Designing a nanobody against a Rickettsieae PD-(D/E)XK nuclease family protein

A glycine marked the site, lying in a strand and offering only its backbone to a partner. It belonged to the target, a PD-(D/E)XK nuclease family protein from Rickettsieae, possibly represented here by a single domain. All structures and outcomes below came from computational prediction of the interface, and none was measured.

Target sequence: MTLISQELKTEVTIGTNLNDDAKIGRIDLLAIDAKTITIIDYKSDANPPKNRQLVKESYIDQLNFYRHIVAKLYPDNEIICKILWLEGSSFMTIRHC

Starting nanobody: EVQLLESGGGLVQAGDSLRLSCAASGRLSDVLILGWFRQAPGKEREFVAAILRKADNTYYADSVKGRFTISRDNAKNTVYLQMNSLKPEDTAIYYCAASRILKLNLRLLPSQVAYWGQGTQVTVSS

Backbone model:
């Protein structure tokens, strides 16, 4: 039976191998739904960018790292990446993370 | 928080099959990987198999690959270990394990396990 309720997980440790030179990260908020998985990363920048083209490349690389792992583990789910800019409490969707 | 209860252990002869069950209860949203470890007398606890709680990914230790199969029934919050072609060296206490981490290589280290079951004895006589 397909679950329709969303499971929310905070501070999820994530990585490829975790026992060698593998990169290790931590997802701030991971929401798992039947069709969709949403990766949310919080950023406290004082002057959040007005559009995604101005987002620091390192932030995009971080989301790409998370998306890579999640997409391989959950191949049947749509993966959505978002940045929550804490200054101003606004979400920005990163379509090609 | 999360409780893991193993069952299905026992005494069997070499070549027999046995199926272990692990019933999980509590805050299961904390759990991303479920698996099995085993500990033979005088040895360290070793990884056996793991499965992703909400996907089909599995991983097996080389010593059991091809003989053991891990599976799950999410409706019953239960993970199974089907053990075929059992050998005396499979004799051990088998522990259910749950982890909160997300990793591509599902082979867990004991330090990466957040919750352990109490174990069930499997004894394989020659």
């Amino acid at each position: 039976m397909t679950l329709i309720s969303q499971e929310l997980k905070t501070e999820v440790t994530i990585g490829t191998n975790l026992n060698d030179d593998a990169k290790i990260g931590r997802i701030d908020l991971l929401a798992i739904d039947a069709k969709t998985i949403t990766i949310i990363d919080y950023k406290s920048d004082a002057n959040p960018p007005k559009n995604r083209q101005l987002v620091k490349e390192s932030y995009i690389d971080q989301l790409n790292f998370y998306r890579h792992i999640v997409a391989k583990l959950y191949p049947d789910n749509e993966i959505i990446c978002k940045i929550l800019w804490l200054e101003g409490s606004s979400f920005m969707t990163i379509r090609h993370c | 928080e999360v409780q893991l209860l193993e069952s299905g252990g026992g005494l069997v002869q070499a070549g027999d099959s046995l199926r272990l069950s692990c019933a999980a209860s509590g805050r299961l949203s904390d759990v991303l990987i479920l698996g099995w470890f085993r500990q033979a007398p005088g040895k360290e606890r070793e990884f056996v198999a793991a499965i992703l709680r909400k996907a089909d990914n599995t991983y097996y230790a080389d010593s059991v690959k091809g003989r053991f199969t891990i599976s799950r029934d999410n409706a019953k919050n239960t993970v199974y270990l089907q053990m075929n072609s059992l050998k005396p060296e499979d004799t051990a206490i088998y522990y259910c394990a749950a982890s909160r981490i997300l990793k591509l290589n599902l082979r867990l280290l004991p330090s990466q396990v957040a919750y352990w079951g109490q174990g069930t004895q499997v004894t394989v006589s020659s």

Numbering ran sequentially along each chain, with no antibody scheme. The binder's third loop, CDR3, made backbone hydrogen bonds with target Thr13, Gly15 and Thr16, and reached a helix bearing target Ile69, Lys72 and Leu73. CDR2 met target Glu7, Leu73 and Tyr74, while CDR1 lay against target Lys9. A script chose the mutations, all in the binder, and applied each set to the incumbent, the best design so far.

1. For leucine 52 to isoleucine, asparagine 57 to lysine and leucine 102 to tyrosine, the predicted change in binding was a large decrease. All three original residues had rested on target Leu73, and binder Leu102 had also bonded to the target strand. Tyrosine may have been too bulky there, but the mutant could not be placed reliably, so the cause stayed open.

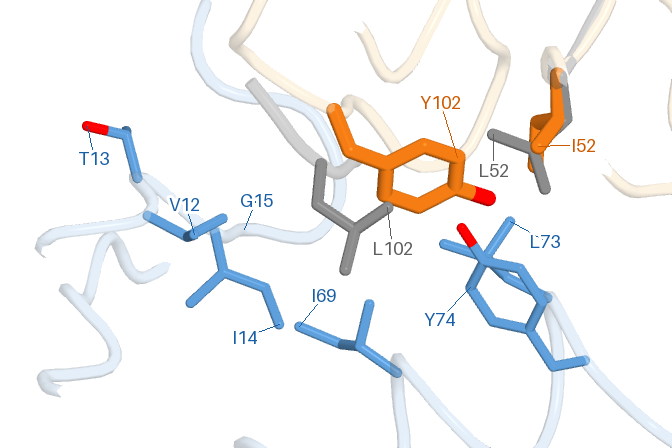
Leucine 102 to tyrosine and leucine 52 to isoleucine on the incumbent's pose, with old side chains gray, new ones orange, and target residues including Ile14, Leu73 and Tyr74 blue. Only one of the repeated predictions is pictured each time, with dashes for its possible hydrogen bonds; the description keeps to bonds found in a majority of the models.

2. Leucine 32 to phenylalanine, leucine 102 to proline and leucine 109 to phenylalanine gave a steep predicted regression from the incumbent. No trustworthy pose emerged. Proline lacks an amide hydrogen, so it plausibly disrupted the backbone pairing with target Thr13 and Gly15, although the other mutations could have contributed.

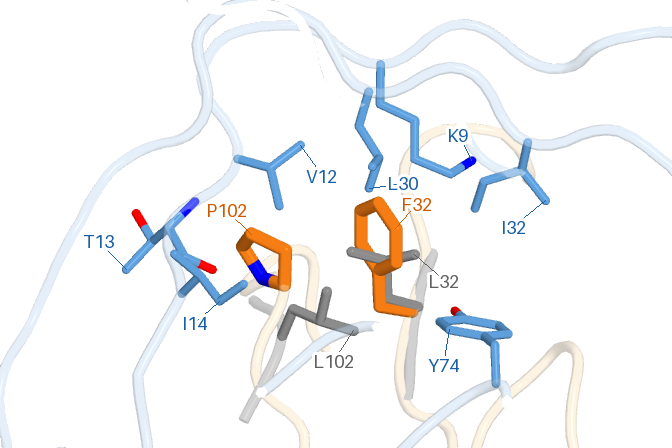
Leucine 102 to proline and leucine 32 to phenylalanine, overlaid on the incumbent's pose near target Lys9, Thr13 and Ile14.

3. This mutant carried serine 29 to arginine and leucine 102 to phenylalanine. Predicted affinity worsened greatly. Binder Ser29 had made a backbone hydrogen bond to target Lys9, and binder Leu102 had nestled among target Ile14, Leu73 and Tyr74. A rigid ring may have crowded that space, but the new contacts were uncertain.

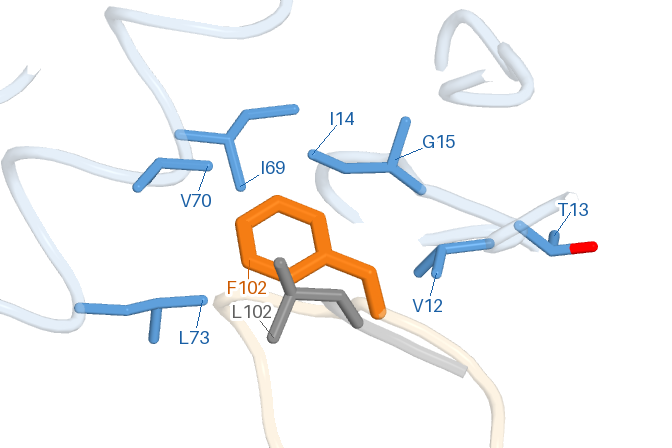
Leucine 102 to phenylalanine, overlaid on the incumbent's pose beside target Ile14, Ile69 and Leu73.

4. The changes were asparagine 57 to glutamine, isoleucine 101 to leucine and leucine 104 to methionine, and the modelled hold became looser. Binder Ile101 had covered target Thr13 and Leu18, while the other two residues had touched the helix. Each mutation preserved chemical character, which suggested that shape mattered, though no dependable pose showed where.

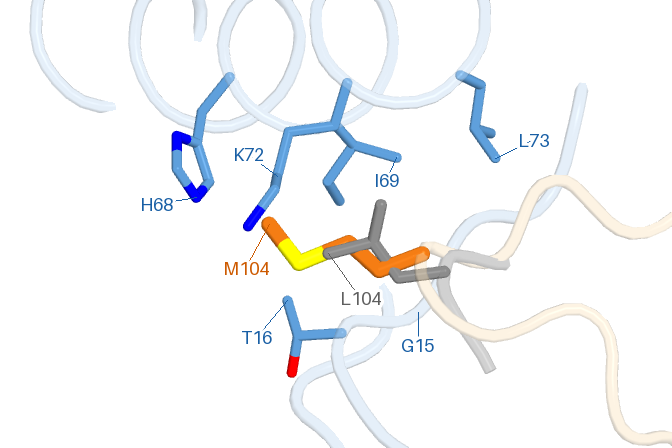
Leucine 104 to methionine, with target Thr16, His68, Ile69 and Lys72.

5. With serine 29 to threonine, leucine 32 to tryptophan and leucine 109 to serine, the nanobody was expected to bind far worse. Binder Leu32 had leaned on target Lys9, whereas binder Leu109 had only grazed target Asn19. The large tryptophan was therefore a reasonable suspect, but the mutant's placement was unresolved.

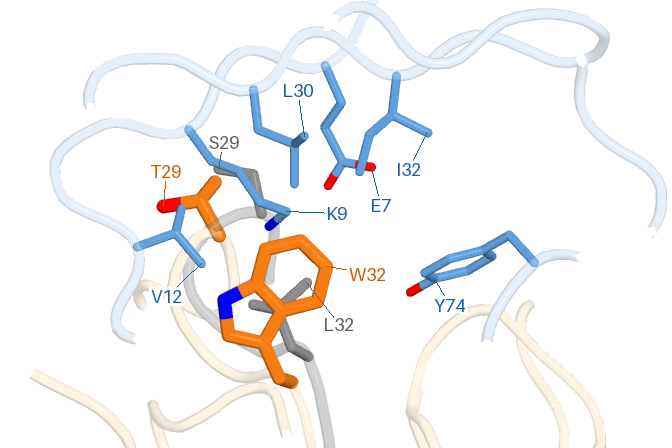
Leucine 32 to tryptophan and serine 29 to threonine, with target Glu7, Lys9 and Val12.

6. Leucine 32 to alanine and leucine 102 to isoleucine were assessed together, and the mutant was predicted to underperform the incumbent badly. Its pose was unreliable. Alanine probably gave up packing against target Lys9, and isoleucine, which branches next to the backbone, may have fitted poorly beside the target strand.

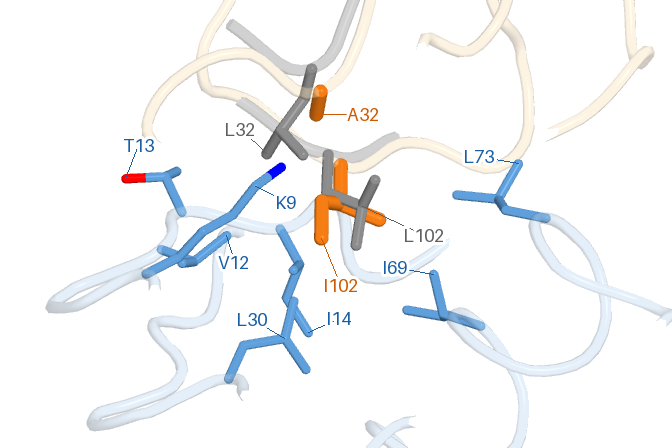
Leucine 102 to isoleucine and leucine 32 to alanine, with target Lys9, Ile14 and Leu73.

7. For arginine 53 to leucine, leucine 102 to proline and leucine 109 to valine, computed binding showed a large decrease. Leucine could not replace the salt bridge from binder Arg53 to target Glu7, and proline again threatened the backbone pairing. Both explanations were inferences, since no convincing complex was obtained.

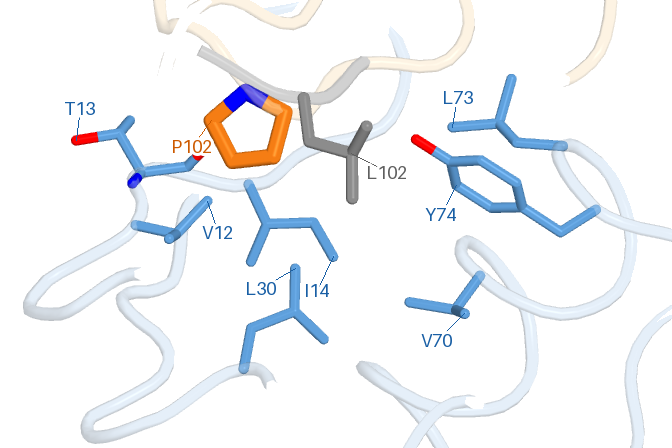
Leucine 102 to proline, overlaid on the incumbent's pose among target Val12, Thr13, Ile14 and Leu73.

8. Serine 29 to tyrosine with glutamine 112 to leucine was a large predicted step back from the incumbent. Binder Ser29 had sat against target Lys9, while binder Gln112 had scarcely reached target Leu18. Tyrosine may have needed more room than CDR1 had, but without a reliable pose the contacts could not settle this.

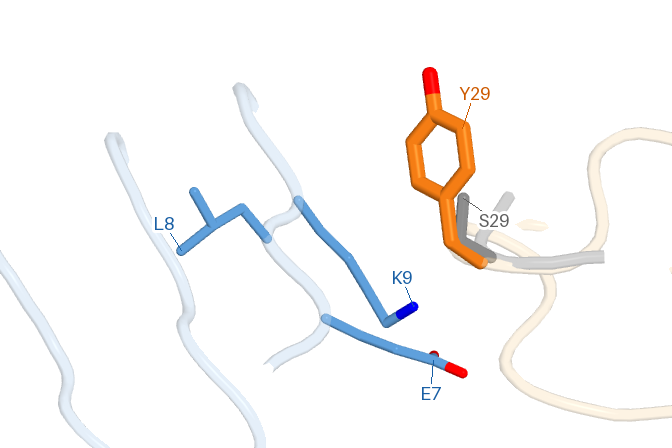
Serine 29 to tyrosine, overlaid on the incumbent's pose beside target Glu7, Leu8 and Lys9.

9. This mutant carried serine 29 to threonine and asparagine 57 to arginine. Predicted affinity improved. Binder Thr29, larger by a methyl group, kept the backbone bond to target Lys9 and added packing on target Glu7. Binder Arg57 stayed against target Leu73 and was long enough to hydrogen-bond to the backbone of target Lys72. Binder Lys54 also gained contact with target Ile32. Neither mutation could be credited alone, and both passed into the new incumbent.

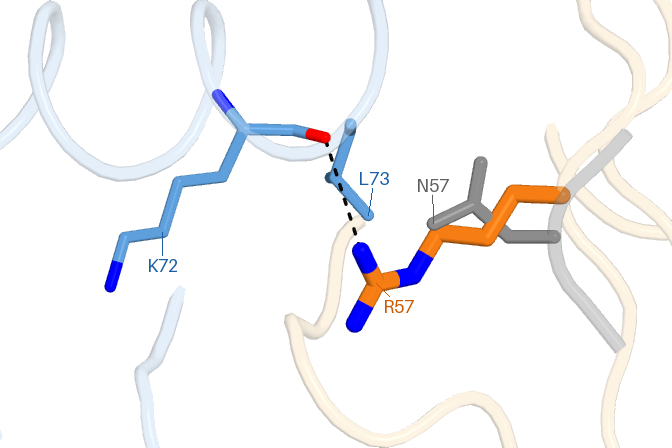
Asparagine 57 to arginine, with target Lys72 and Leu73.

10. The changes were lysine 54 to leucine, leucine 104 to glutamate and glutamine 112 to glutamate, and the modelled hold became tighter. Binder Glu104 kept the backbone bond to target Gly15 and traded packing on target Leu73 for a hydrogen bond to target His68 and a salt bridge with target Lys72. This polar match may have outweighed the salt bridge to target Glu7 lost at binder position 54, where leucine still touched target Glu7 and Ile32. Binder Glu112 made no lasting contact. All three mutations were carried forward.

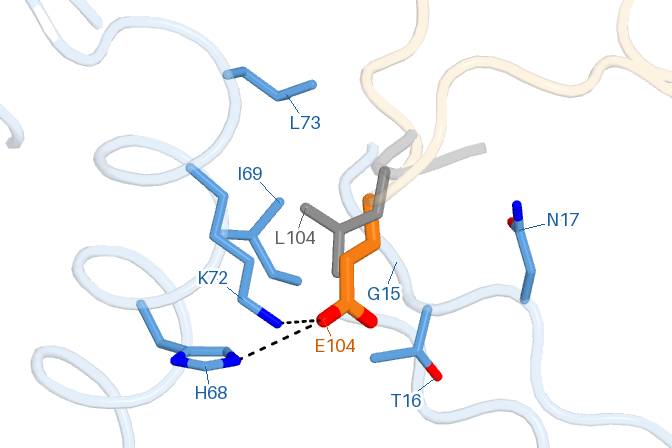
Leucine 104 to glutamate, with target Gly15, Thr16, His68 and Lys72.

11. With isoleucine 33 to threonine and lysine 103 to tryptophan, the nanobody was expected to bind better. Binder Lys103 had hydrogen-bonded to target Asn17, whereas the tryptophan lay on target Gly15 and Ile24. Glycine leaves room for a flat ring to approach the backbone, which probably helped. Binder position 33 had no persistent contact before or after, though an indirect effect remained possible. Both mutations joined the incumbent.

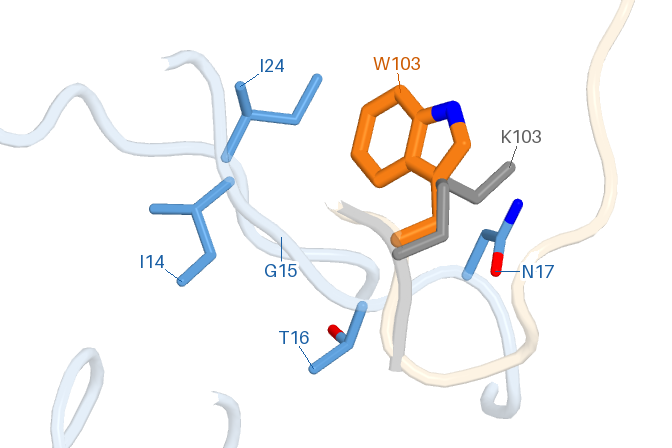
Lysine 103 to tryptophan, with target Gly15, Asn17 and Ile24.

12. Leucine 52 to methionine and leucine 102 to valine were assessed together, and the mutant was predicted to fall far short of the incumbent. Binder Leu52 had covered target Leu73 and Tyr74, and binder Leu102 had spanned target Val12, Ile14 and Leu73. Valine may have been too short to do likewise, but the new arrangement could not be established.

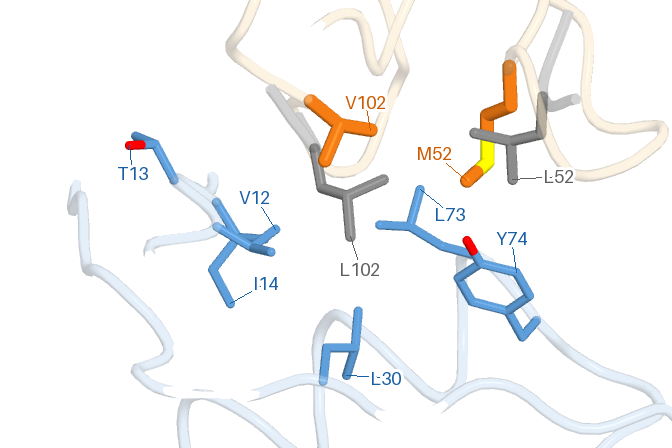
Leucine 102 to valine and leucine 52 to methionine, with target Val12, Ile14, Leu73 and Tyr74.

13. For threonine 29 to serine and arginine 57 to serine, predicted binding showed essentially no change. Binder Ser29 lost the packing on target Glu7 but kept the bond to target Lys9. Binder Ser57 still touched target Leu73 and hydrogen-bonded to its backbone instead of that of target Lys72. Neither larger side chain seemed essential in this setting, and the incumbent stayed.

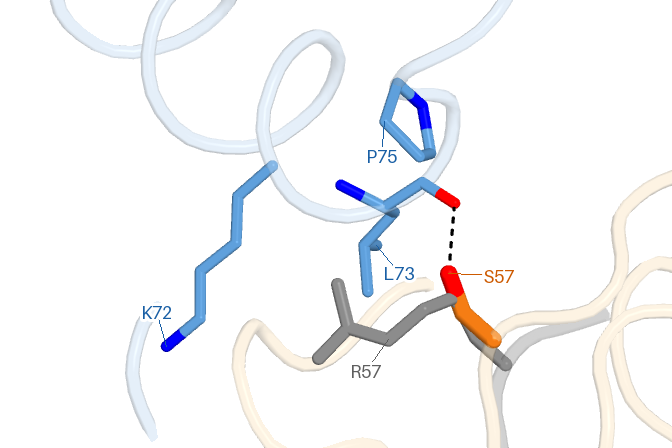
Arginine 57 to serine, with target Lys72, Leu73 and Pro75.

14. Leucine 32 to aspartate, arginine 100 to glutamine and tryptophan 103 to histidine gave a severe predicted regression. Binder Asp32 gained a salt bridge with target Lys9 but left target Val12. Binder Gln100 lacked arginine's hydrogen bond to the backbone of target Thr10, and binder His103 covered target Gly15 and Asn17 without reaching target Ile24. The new charge pair apparently could not repay these losses.

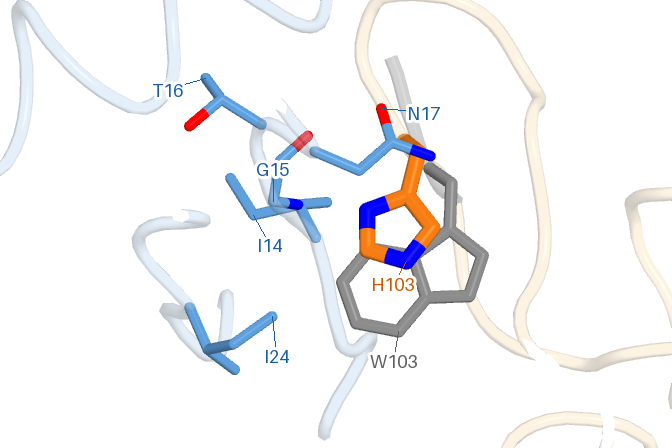
Tryptophan 103 to histidine, with target Gly15, Asn17 and Ile24.

15. This mutant carried leucine 32 to phenylalanine and arginine 53 to asparagine. Predicted affinity worsened. Binder Phe32 retained target Lys9 and Val12 and added target Leu30, but binder Asn53 lost the salt bridge to target Glu7 and merely brushed target Tyr74. The missing charge may have cost more than the added packing supplied, or the ring itself may have fitted poorly.

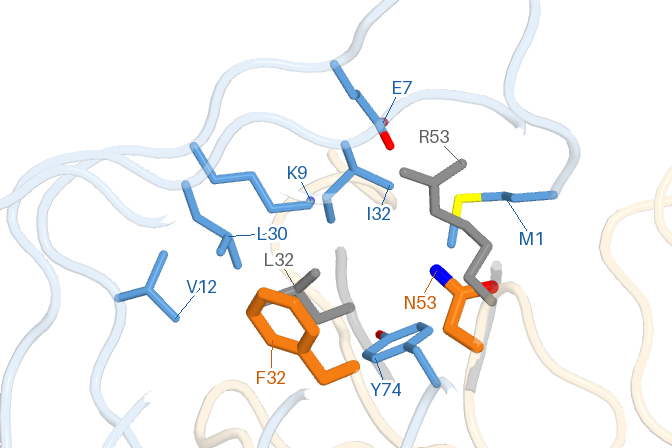
Leucine 32 to phenylalanine and arginine 53 to asparagine, with target Glu7, Lys9, Leu30 and Tyr74.

16. The changes were arginine 57 to serine, tryptophan 103 to serine and glutamate 104 to alanine, and the modelled hold became looser. Binder Ser103 only skimmed target Gly15, and binder Ala104 kept its backbone bond but lost target His68 and Lys72. Since serine at binder position 57 had been tolerated in mutant 13, the shortened CDR3 side chains were the likelier cause.

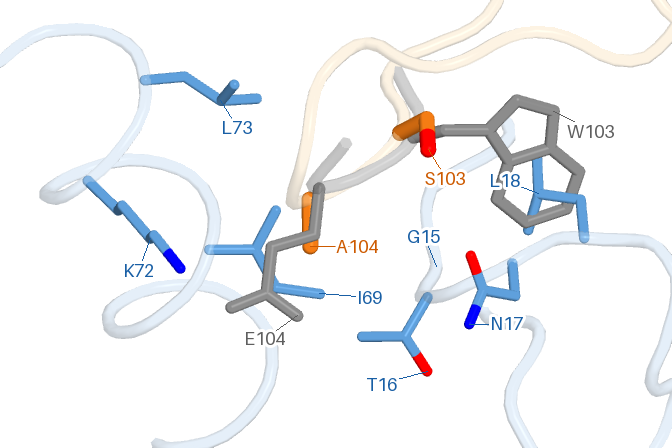
Glutamate 104 to alanine and tryptophan 103 to serine, with target Gly15, Thr16, Ile69 and Lys72.

17. With threonine 29 to tryptophan and leucine 102 to isoleucine, the nanobody was expected to bind far worse. No credible pose was found. Tryptophan may have crowded target Glu7 and Lys9, where threonine had fitted, and isoleucine may have failed to reproduce leucine's fit against target Val12, Ile14 and Leu73.

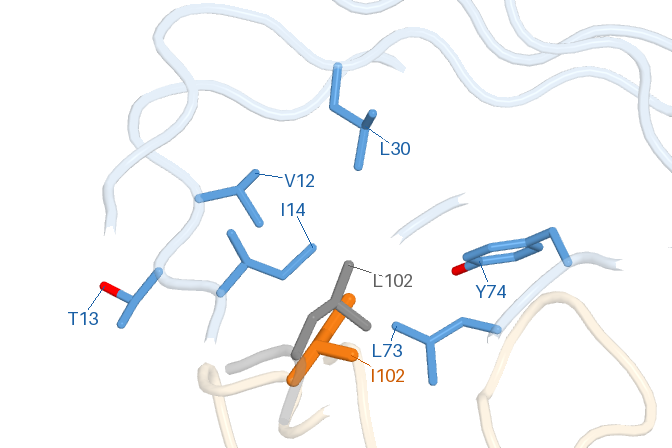
Leucine 102 to isoleucine, with target Val12, Ile14 and Leu73.

18. Leucine 32 to proline, leucine 54 to glycine and tryptophan 103 to serine were assessed together, and the mutant was predicted to trail the incumbent by a wide margin. The original side chains had touched target Val12, Ile32 and Ile24, respectively. Removing nonpolar surface from all three loops was a plausible cause, as was altered loop shape, but the pose was too uncertain to tell.

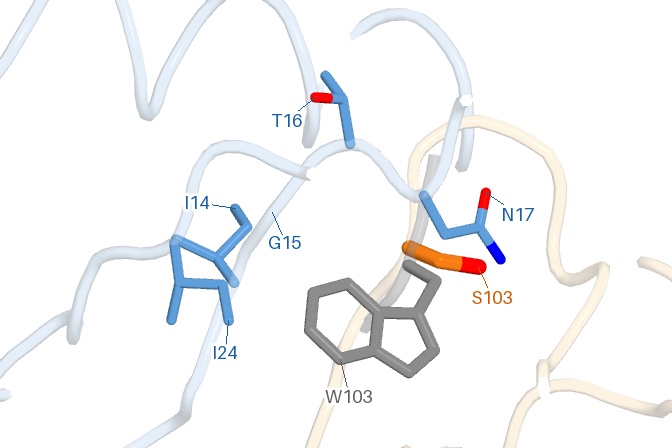
Tryptophan 103 to serine, with target Gly15, Asn17 and Ile24.

19. For leucine 54 to tyrosine and arginine 100 to phenylalanine, the predicted change in binding was a decrease. Binder Tyr54 kept target Ile32, added packing on target Glu7 and Lys9, and hydrogen-bonded to that lysine. However, binder Phe100 could not bond to the backbone of target Thr10, and binder Arg53 lost its salt bridge with target Glu7. The tyrosine's gains may thus have come at a neighbour's expense.

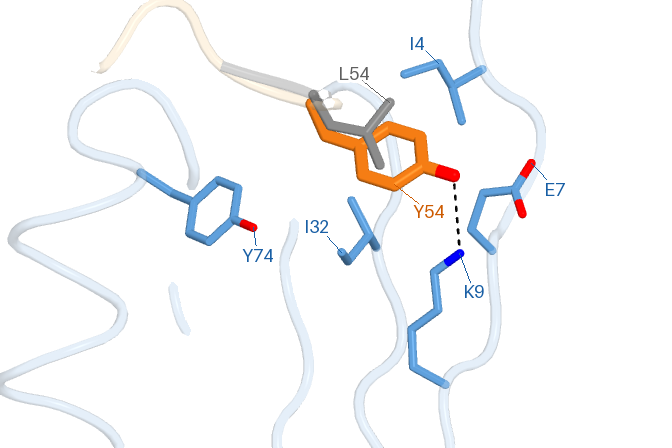
Leucine 54 to tyrosine, with target Glu7, Lys9 and Ile32.

The best design overall was mutant 11, predicted to bind far better than the start and with a confidently modelled interface. Its accumulated mutations gave the binder Thr29, Thr33, Leu54, Arg57, Trp103, Glu104 and Glu112.

Final nanobody: EVQLLESGGGLVQAGDSLRLSCAASGRLTDVLTLGWFRQAPGKEREFVAAILRLADRTYYADSVKGRFTISRDNAKNTVYLQMNSLKPEDTAIYYCAASRILWENLRLLPSEVAYWGQGTQVTVSS

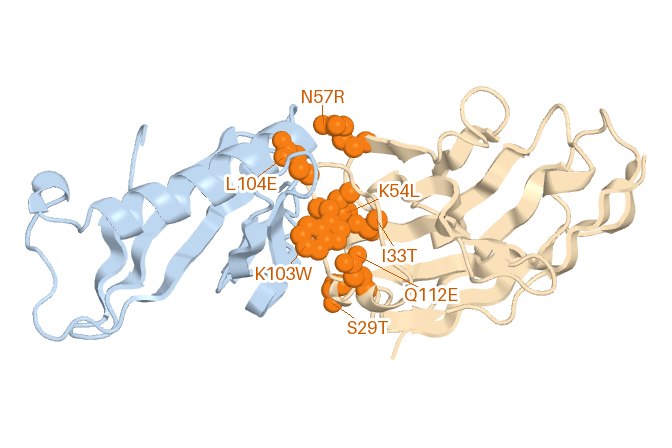
The whole final complex, with the target pale blue, the binder pale orange and side chains that differ from the start as orange spheres.

The predictions favored a CDR3 that paired its backbone with target Thr13 and Gly15 and presented three distinct side chains. At binder position 102 this was leucine, bridging strand and helix; every mutant replacing it, whether with an aromatic residue, proline, isoleucine or valine, fared far worse. At 103 it was a broad aromatic ring over target Gly15 and Ile24, and at 104 an acid reaching target His68 and Lys72. Because mutations always came in groups, each of these preferences remained an inference.

Around that core, the predictions favored binder leucines at 32, 52 and 54 for packing, arginine at 53 for target Glu7, and arginine at 100 for the backbone of target Thr10. Binder position 29 accepted serine or threonine, and 57 accepted arginine or serine, either of which could donate a hydrogen bond to the target helix's backbone. The predictions argued against bulky residues at binder position 29, shrinking 103 and 104, and buying new contacts at the cost of those made by binder Arg53 and Arg100.